Biochemist: The target is the RNase III domain of ribonuclease 3 from Carboxydothermus hydrogenoformans: LISLEKILGFNFNNPSILLSAITHPSYAFEHPEEGIEHNERLEFLGDAVLELFISDYLFRTFPQKSEGDLTKLRSRLVCAESLYELAFKINLDKFLRLGKGEFKAGGNQRMSNLANAVEAVIGAVYFDCG

The starting antibody Fv, numbered sequentially along each chain, is: VH: QVQLQESGPGLVKPSETLSLTCTVSGFSLDDYYLHWVRQAPGKGLEWLGVILGEIILSYNTPFTSRLTISVDTSKNQFSLKLSSVTAADTAVYYCARSEFLVMDHWGQGTLVTVSS VL: EIVLTQSPDFQSVTPKEKVTITCRASQSVGLRLHWYQQKPDQSPKLLIKHANELESGIPSRFSGSGSGTDFTLTINSLEAEDAATYYCQQSRGFISTFGQGTKLEIK

The predicted pose of the binder on its target:
């Protein structure tokens, strides 16, 4: 966890929320005694935060671009493929907590798992700092 | 018809800044990843960096302190600046585009020689 | 950094023969491994994308296989025009690297 905080450049006030962000539902299902929520609600929050952050950035940075151009660029930046590659750039594939079956099936390399985890981490950062 | 064409000075002095422009036609710069790749004479391909819609996604690590890639969508151009060049920067420079980080269209390349 | 190592560096080949070029990645790249052909004084040309997808307009004698760390480009019946240098490329994490290249010459 400390290694992931270093890569992100952000120290969590509540580290358990970062742990939740990297916890796939398959892991939570296999380890109910840990009491750690899986990452799907953080993914939901992170999706909205990412959209807002990217929209704000594009609006301020490119006042000359039309709404259509901004929407198209935002779509390319937040798509599953882009988030998947971002996950590898921050080594999220090495931190993602997966159930045994999911891991054996290559879940730490799966686009949907990694893209969703990136959104969950964004949601976690947002929630922790407000 | 998708086309990319590099342009710029063929000769650059050591310690100066290498500056190249890629002019494109047949596609929108905002829709594609845009790359610079180089090839020293007799050597292999060396990837330099990639951007999407004026956003720098990555530079190849050895170049992070010297390299700038930029876009001018009003002119259908994107550009490379490489500062503090040496003879080791002598190469053919290619621009390329990709949709999924697979470079499906390349420019013709332009040779830049770094020499006194 | 993900290093791609091609084998062989050079191969002299007879027309009509089957040619195999390998690319080994220092870490898994899944299927994000692509092959390019470069003839002298020309820009690279995409042949195979995503390990095994033939690019439109490329002859069917070219094929690719592999996943993870071990990849193969195959030319099933070499033609004289296939004399060129071949490169593999990976694109994991928005960082591309190329293999060192494999030069094919006609005997």
């Amino acid at each position: 966890l400390i290694s992931l905080e270093k890569i992100l450049g952000f120290n969590f006030n509540n580290p358990s929320i970062l742990l939740s962000a990297i916890t796939h539902p398959s892991y939570a299902f296999e380890h109910p005694e840990e009491g750690i929520e899986h990452n799907e609600r953080l993914e939901f929050l992170g999706d909205a935060v990412l959209e807002l952050f990217i929209s704000d950035y594009l609006f301020r940075t490119f006042p000359q671009k039309s709404e259509g151009d901004l929407t198209k660029l935002r779509s390319r930046l937040v798509c599953a493929e882009s988030l998947y590659e971002l996950a590898f750039k921050i080594n999220l594939d090495k931190f993602l907590r997966l159930g045994k079956g999911e891991f054996k099936a290559g879940g730490n390399q799966r686009m949907s798992n990694l893209a969703n985890a990136v959104e969950a981490v964004i949601g976690a950062v947002y929630f922790d700092c407000g | 018809q998708v086309q990319l064409q590099e342009s710029g000075p063929g000769l650059v002095k050591p310690s100066e800044t290498l500056s190249l422009t890629c002019t494109v036609s047949g596609f929108s710069l905002d829709d594609y990843y845009l790359h610079w790749v180089r090839q020293a004479p007799g050597k292999g391909l060396e990837w330099l960096g990639v951007i999407l819609g004026e956003i720098i996604l990555s530079y190849n690590t050895p170049f992070t302190s010297r390299l700038t890639i930029s876009v001018d969508t009003s002119k259908n151009q994107f550009s490379l600046k490489l500062s503090s060049v040496t003879a080791a920067d002598t190469a053919v420079y290619y621009c390329a585009r990709s949709e999924f980080l697979v470079m499906d269209h390349w420019g013709q390349g332009t040779l830049v020689t770094v020499s006194s | 950094e993900i290093v791609l190592t091609q084998s062989p560096d050079f191969q002299s080949v007879t027309p009509k023969e089957k040619v195999t070029i390998t690319c080994r990645a220092s870490q898994s790249v899944g299927l994000r491994l692509h092959w390019y052909q470069q003839k002298p004084d020309q820009s690279p040309k995409l042949l195979i994308k995503h390990a095994n997808e033939l690019e439109s307009g490329i002859p069917s004698r070219f094929s690719g296989s592999g996943s993870g760390t071990d990849f193969t480009l195959t030319i099933n019946s070499l033609e004289a025009e296939d004399a060129a240098t071949y490169y593999c490329q990976q694109s994991r994490g928005f960082i591309s690297t190329f293999g060192q290249g494999t030069k094919l010459e006609i005997k």

All structures and binding effects here are predicted, and none is measured.

What does heavy S58D do in CDR-H2?

Structural biologist: Predicted binding is about the same. Ser58 only grazes target Lys89, whereas the aspartate forms a salt bridge with it. Light Phe94 loses its packing against target Ser82, which may offset that. Serine stays.

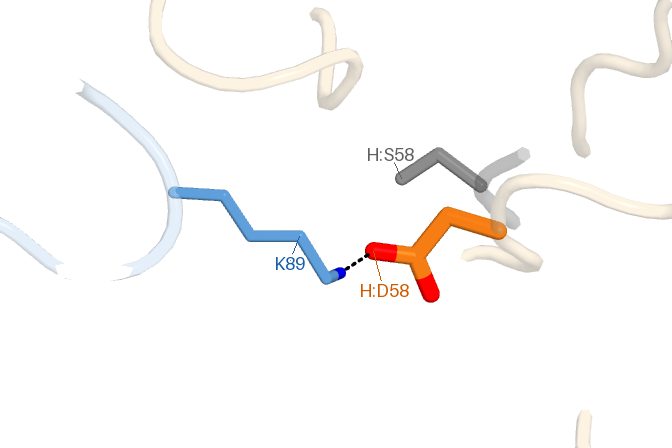
Heavy S58D beside target Lys89, with the old side chain gray, the new one orange and target residues blue. These views use one predicted model apiece and draw its polar contacts as dashes; the text follows the consensus of the predictions, so the two can differ.

Biochemist: And heavy Y33L, in CDR-H1?

Structural biologist: Computed binding goes down sharply. Tyr33 hydrogen-bonds to Ser82 on a target helix, which leucine's side chain cannot do. That is a plausible cause, though the mutant cannot be placed reliably on the target.

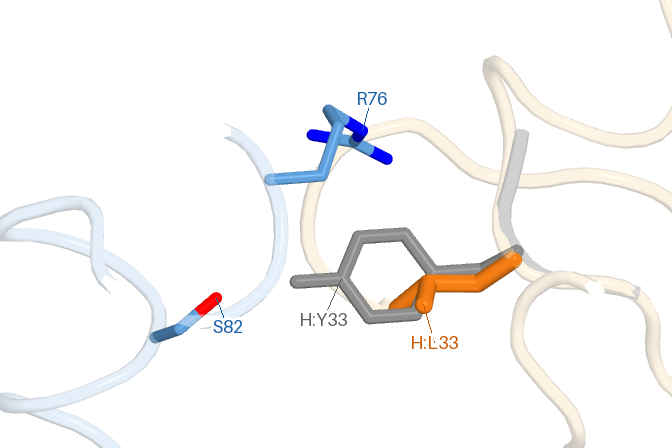
Heavy Y33L with target Arg76 and Ser82.

Biochemist: How does light R92W fare in CDR-L3?

Structural biologist: Predicted binding is far weaker. Arg92 lies against target Phe88 and forms a salt bridge with target Asp93. Tryptophan is uncharged and more rigid, but there is no dependable model of the complex to show which matters.

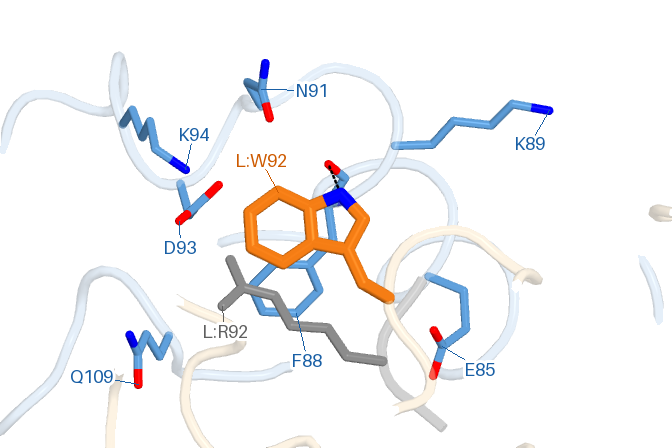
Light R92W among target residues including Phe88, Asp93 and Gln109.

Biochemist: What about light R32I, in CDR-L1?

Structural biologist: It sends computed binding down a long way. Arg32 rests against target Tyr84 and Phe88 and pairs its charge with target Glu85. The mutant's position is uncertain, but isoleucine presumably lacks the reach and charge to do both jobs.

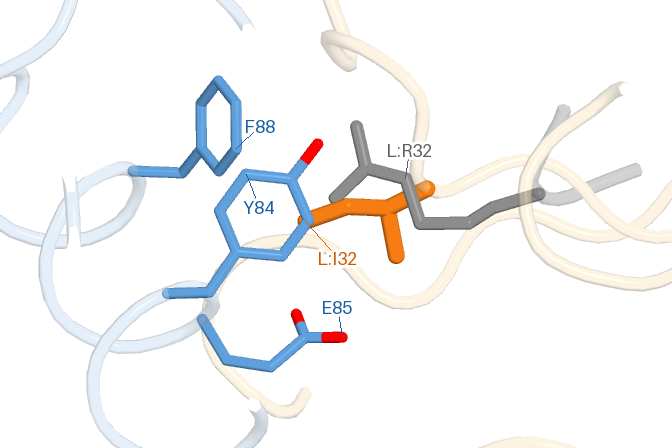
Light R32I with target Tyr84, Glu85 and Phe88.

Biochemist: What happens with heavy L101F, in CDR-H3?

Structural biologist: Much weaker binding is predicted. Leu101 sits against target Glu85. A phenylalanine ring may be too bulky for that space, although no trustworthy structure emerges to show a clash.

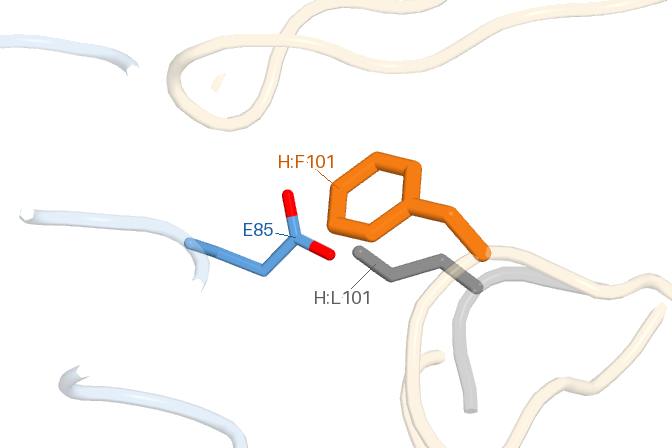
Heavy L101F beside target Glu85.

Biochemist: And next door, heavy F100N?

Structural biologist: Computed binding hardly moves, so phenylalanine stays. Phe100 leans on target Glu81, while asparagine makes no lasting contact, and light Arg32 also loses its packing with target Phe88. Those contacts appear dispensable in this setting.

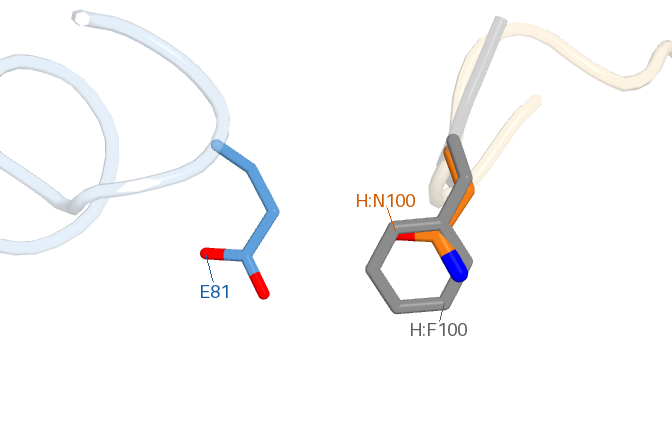
Heavy F100N beside target Glu81.

Biochemist: What does heavy E54G do in CDR-H2?

Structural biologist: Predicted binding is stronger, making this the best design so far and the basis for what follows. Glu54 packs against Phe62 and forms a salt bridge with Lys65, both target loop residues, whereas glycine merely brushes Phe62. Lost contacts don't explain a gain. Perhaps glycine lets the antibody loop adopt a more comfortable backbone shape.

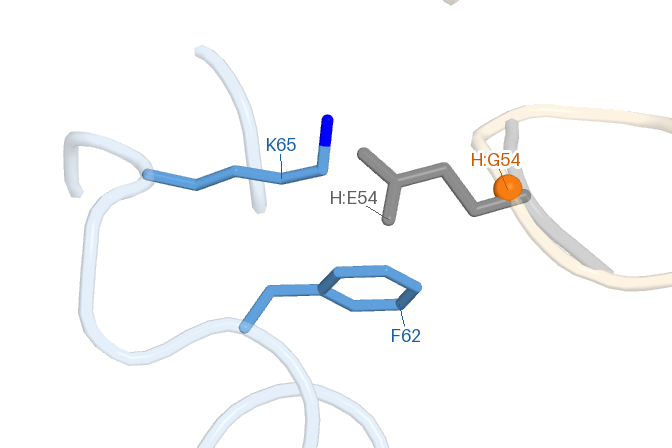
Heavy E54G with target Phe62 and Lys65.

Biochemist: How about light F94H, in CDR-L3?

Structural biologist: Computed binding goes down steeply. Phe94 covers a helical patch of the target around Ser82, Glu85 and Leu86. The smaller, more polar histidine probably fills it poorly, though the mutant's contacts cannot be assigned with confidence.

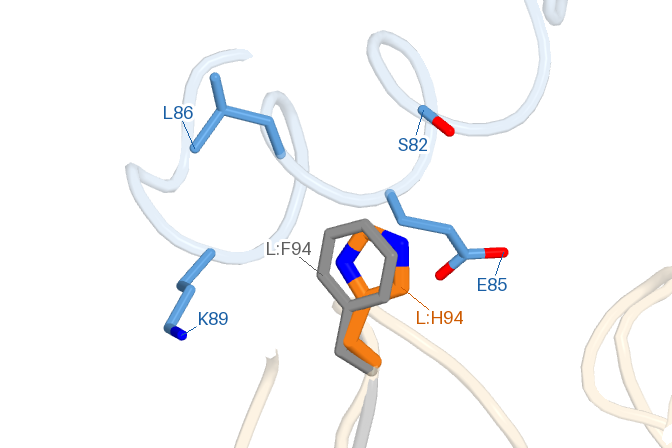
Light F94H with target Ser82, Glu85, Leu86 and Lys89.

Biochemist: And the CDR-H1 substitution heavy D30Y?

Structural biologist: Predicted binding is essentially unchanged. Asp30 makes a salt bridge with target Lys65, and tyrosine instead hydrogen-bonds to that lysine and lies against it. The trade seems even, and aspartate is kept.

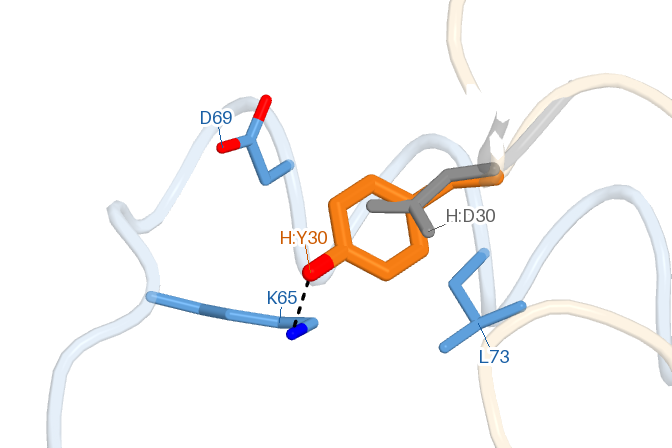
Heavy D30Y with target Lys65, Asp69 and Leu73.

Biochemist: What of its neighbour, heavy D31E?

Structural biologist: Computed binding stays about level. In the best design so far, Asp31 has a backbone hydrogen bond with target Arg76. The longer glutamate keeps it and reaches target Lys72 for a salt bridge. The cost of taking both charges out of water may cancel the benefit. Aspartate remains.

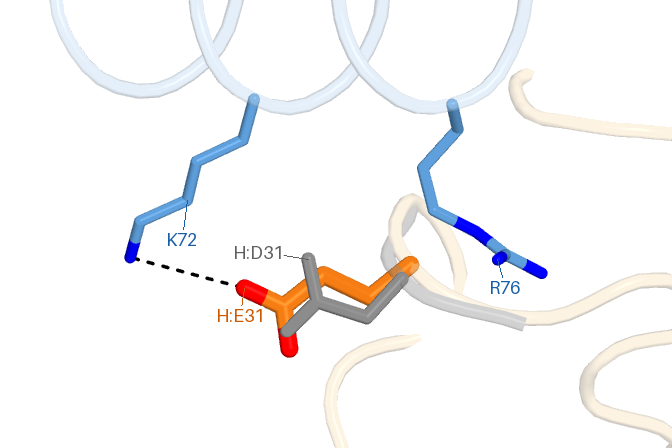
Heavy D31E with target Lys72 and Arg76.

Biochemist: How does the CDR-H3 mutant heavy M103F compare?

Structural biologist: Computed binding goes up, and the substitution joins heavy E54G in the best design so far. Neither methionine nor phenylalanine touches the target consistently, so contacts offer no explanation. The ring might support CDR-H3 or the pairing of the heavy and light chains.

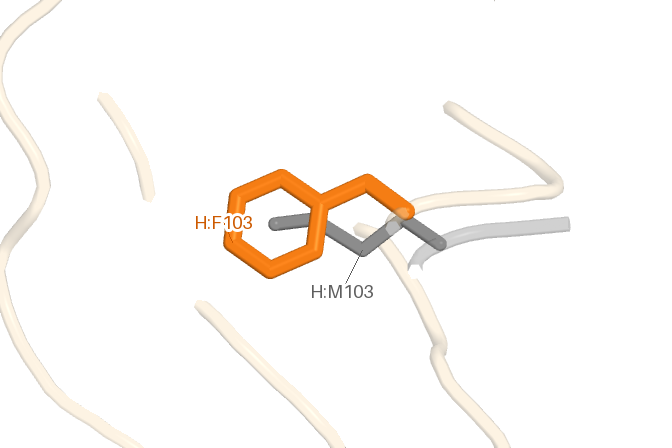
Heavy M103F, with no target residue near enough to draw.

Biochemist: What does light G93D do in CDR-L3?

Structural biologist: Predicted binding becomes much weaker. Gly93 makes a backbone hydrogen bond with target Glu85. Aspartate would add bulk and negative charge near that glutamate and might strain the loop. This is inference, since the mutant has no reliable bound arrangement.

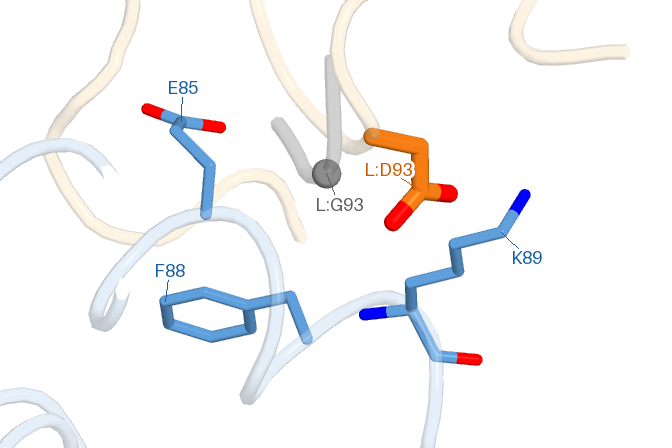
Light G93D with target Glu85, Phe88 and Lys89.

Biochemist: And light S91Y, in the same loop?

Structural biologist: Stronger binding is predicted, and the substitution is carried forward. Ser91 scarcely reaches target Glu85, whereas tyrosine packs against it. Light Phe94 also gains a backbone hydrogen bond with that glutamate, and heavy Leu52 now meets target Leu73. The ring may fill a gap and help seat the wider interface.

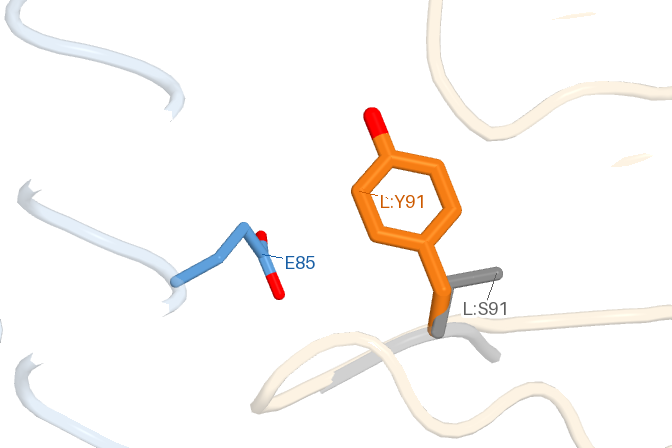
Light S91Y beside target Glu85.

Biochemist: What does light R92W do on this background?

Structural biologist: Once more, computed binding goes far down. Here Arg92 lies against target Phe88 and hydrogen-bonds to target Gln109. Tryptophan keeps the Phe88 contact, and light Arg32 gains one, but the hydrogen bond disappears. Both tryptophan mutants suggest that packing cannot replace arginine's long reach to a polar partner.

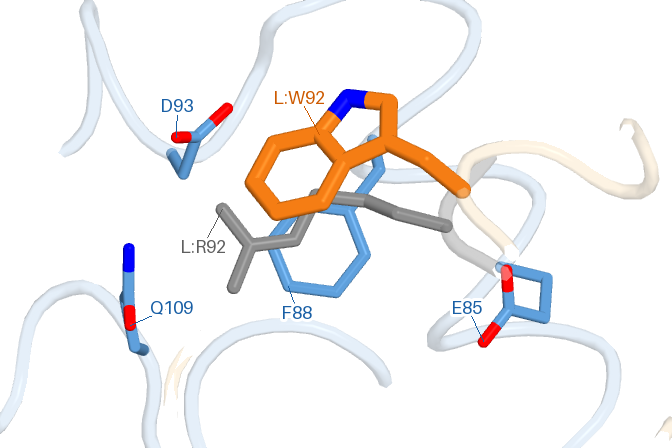
Light R92W with target Glu85, Phe88, Asp93 and Gln109.

Biochemist: How about heavy F100R, in CDR-H3?

Structural biologist: Predicted binding is weaker. Phe100 now rests against both target Glu81 and Glu85, and arginine exchanges that packing for a salt bridge with Glu81. Since asparagine is tolerated on the starting design, losing the ring may not be the whole cause. Its added Glu85 contact could matter, or arginine could be awkward to accommodate.

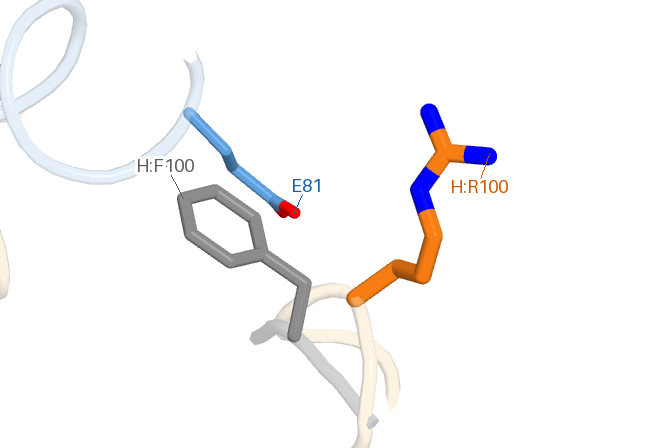
Heavy F100R beside target Glu81, with the old binder laid onto the new pose.

Biochemist: Which design ranks best overall?

Structural biologist: The one combining heavy E54G, heavy M103F and light S91Y, whose predicted binding is far stronger than the starting design's: VH: QVQLQESGPGLVKPSETLSLTCTVSGFSLDDYYLHWVRQAPGKGLEWLGVILGGIILSYNTPFTSRLTISVDTSKNQFSLKLSSVTAADTAVYYCARSEFLVFDHWGQGTLVTVSS VL: EIVLTQSPDFQSVTPKEKVTITCRASQSVGLRLHWYQQKPDQSPKLLIKHANELESGIPSRFSGSGSGTDFTLTINSLEAEDAATYYCQQYRGFISTFGQGTKLEIK

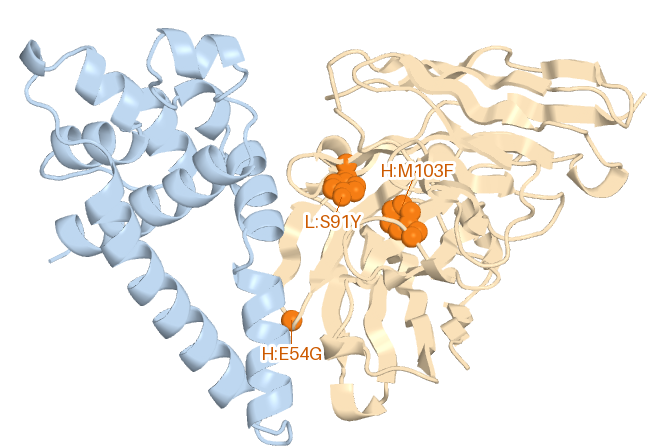
The whole final complex, with the target pale blue, the binder pale orange and side chains that differ from the start as orange spheres.

Biochemist: So what does this target want from a binder?

Structural biologist: The predictions favor a close fit around target Glu85. Light Arg32 supplies the opposite charge, light Gly93 a backbone hydrogen bond, and heavy Leu101 and the rings of light Tyr91, light Phe94 and heavy Phe100 the packing. They also favor heavy Tyr33 hydrogen-bonding to target Ser82, and light Arg92 spanning target Phe88 and a polar partner.

Heavy Leu52 and Ile55 provide hydrophobic cover for target Leu77, though no mutant tests them. Glycine at heavy 54 and phenylalanine at heavy 103 are preferred, possibly for shaping the antibody itself.

The predictions argue against removing either of those light-chain arginines, putting leucine at heavy 33 or histidine at light 94, and crowding target Glu85 with a ring at heavy 101 or an acid at light 93. New salt bridges from heavy 31, 58 or 100 bring no computed gain.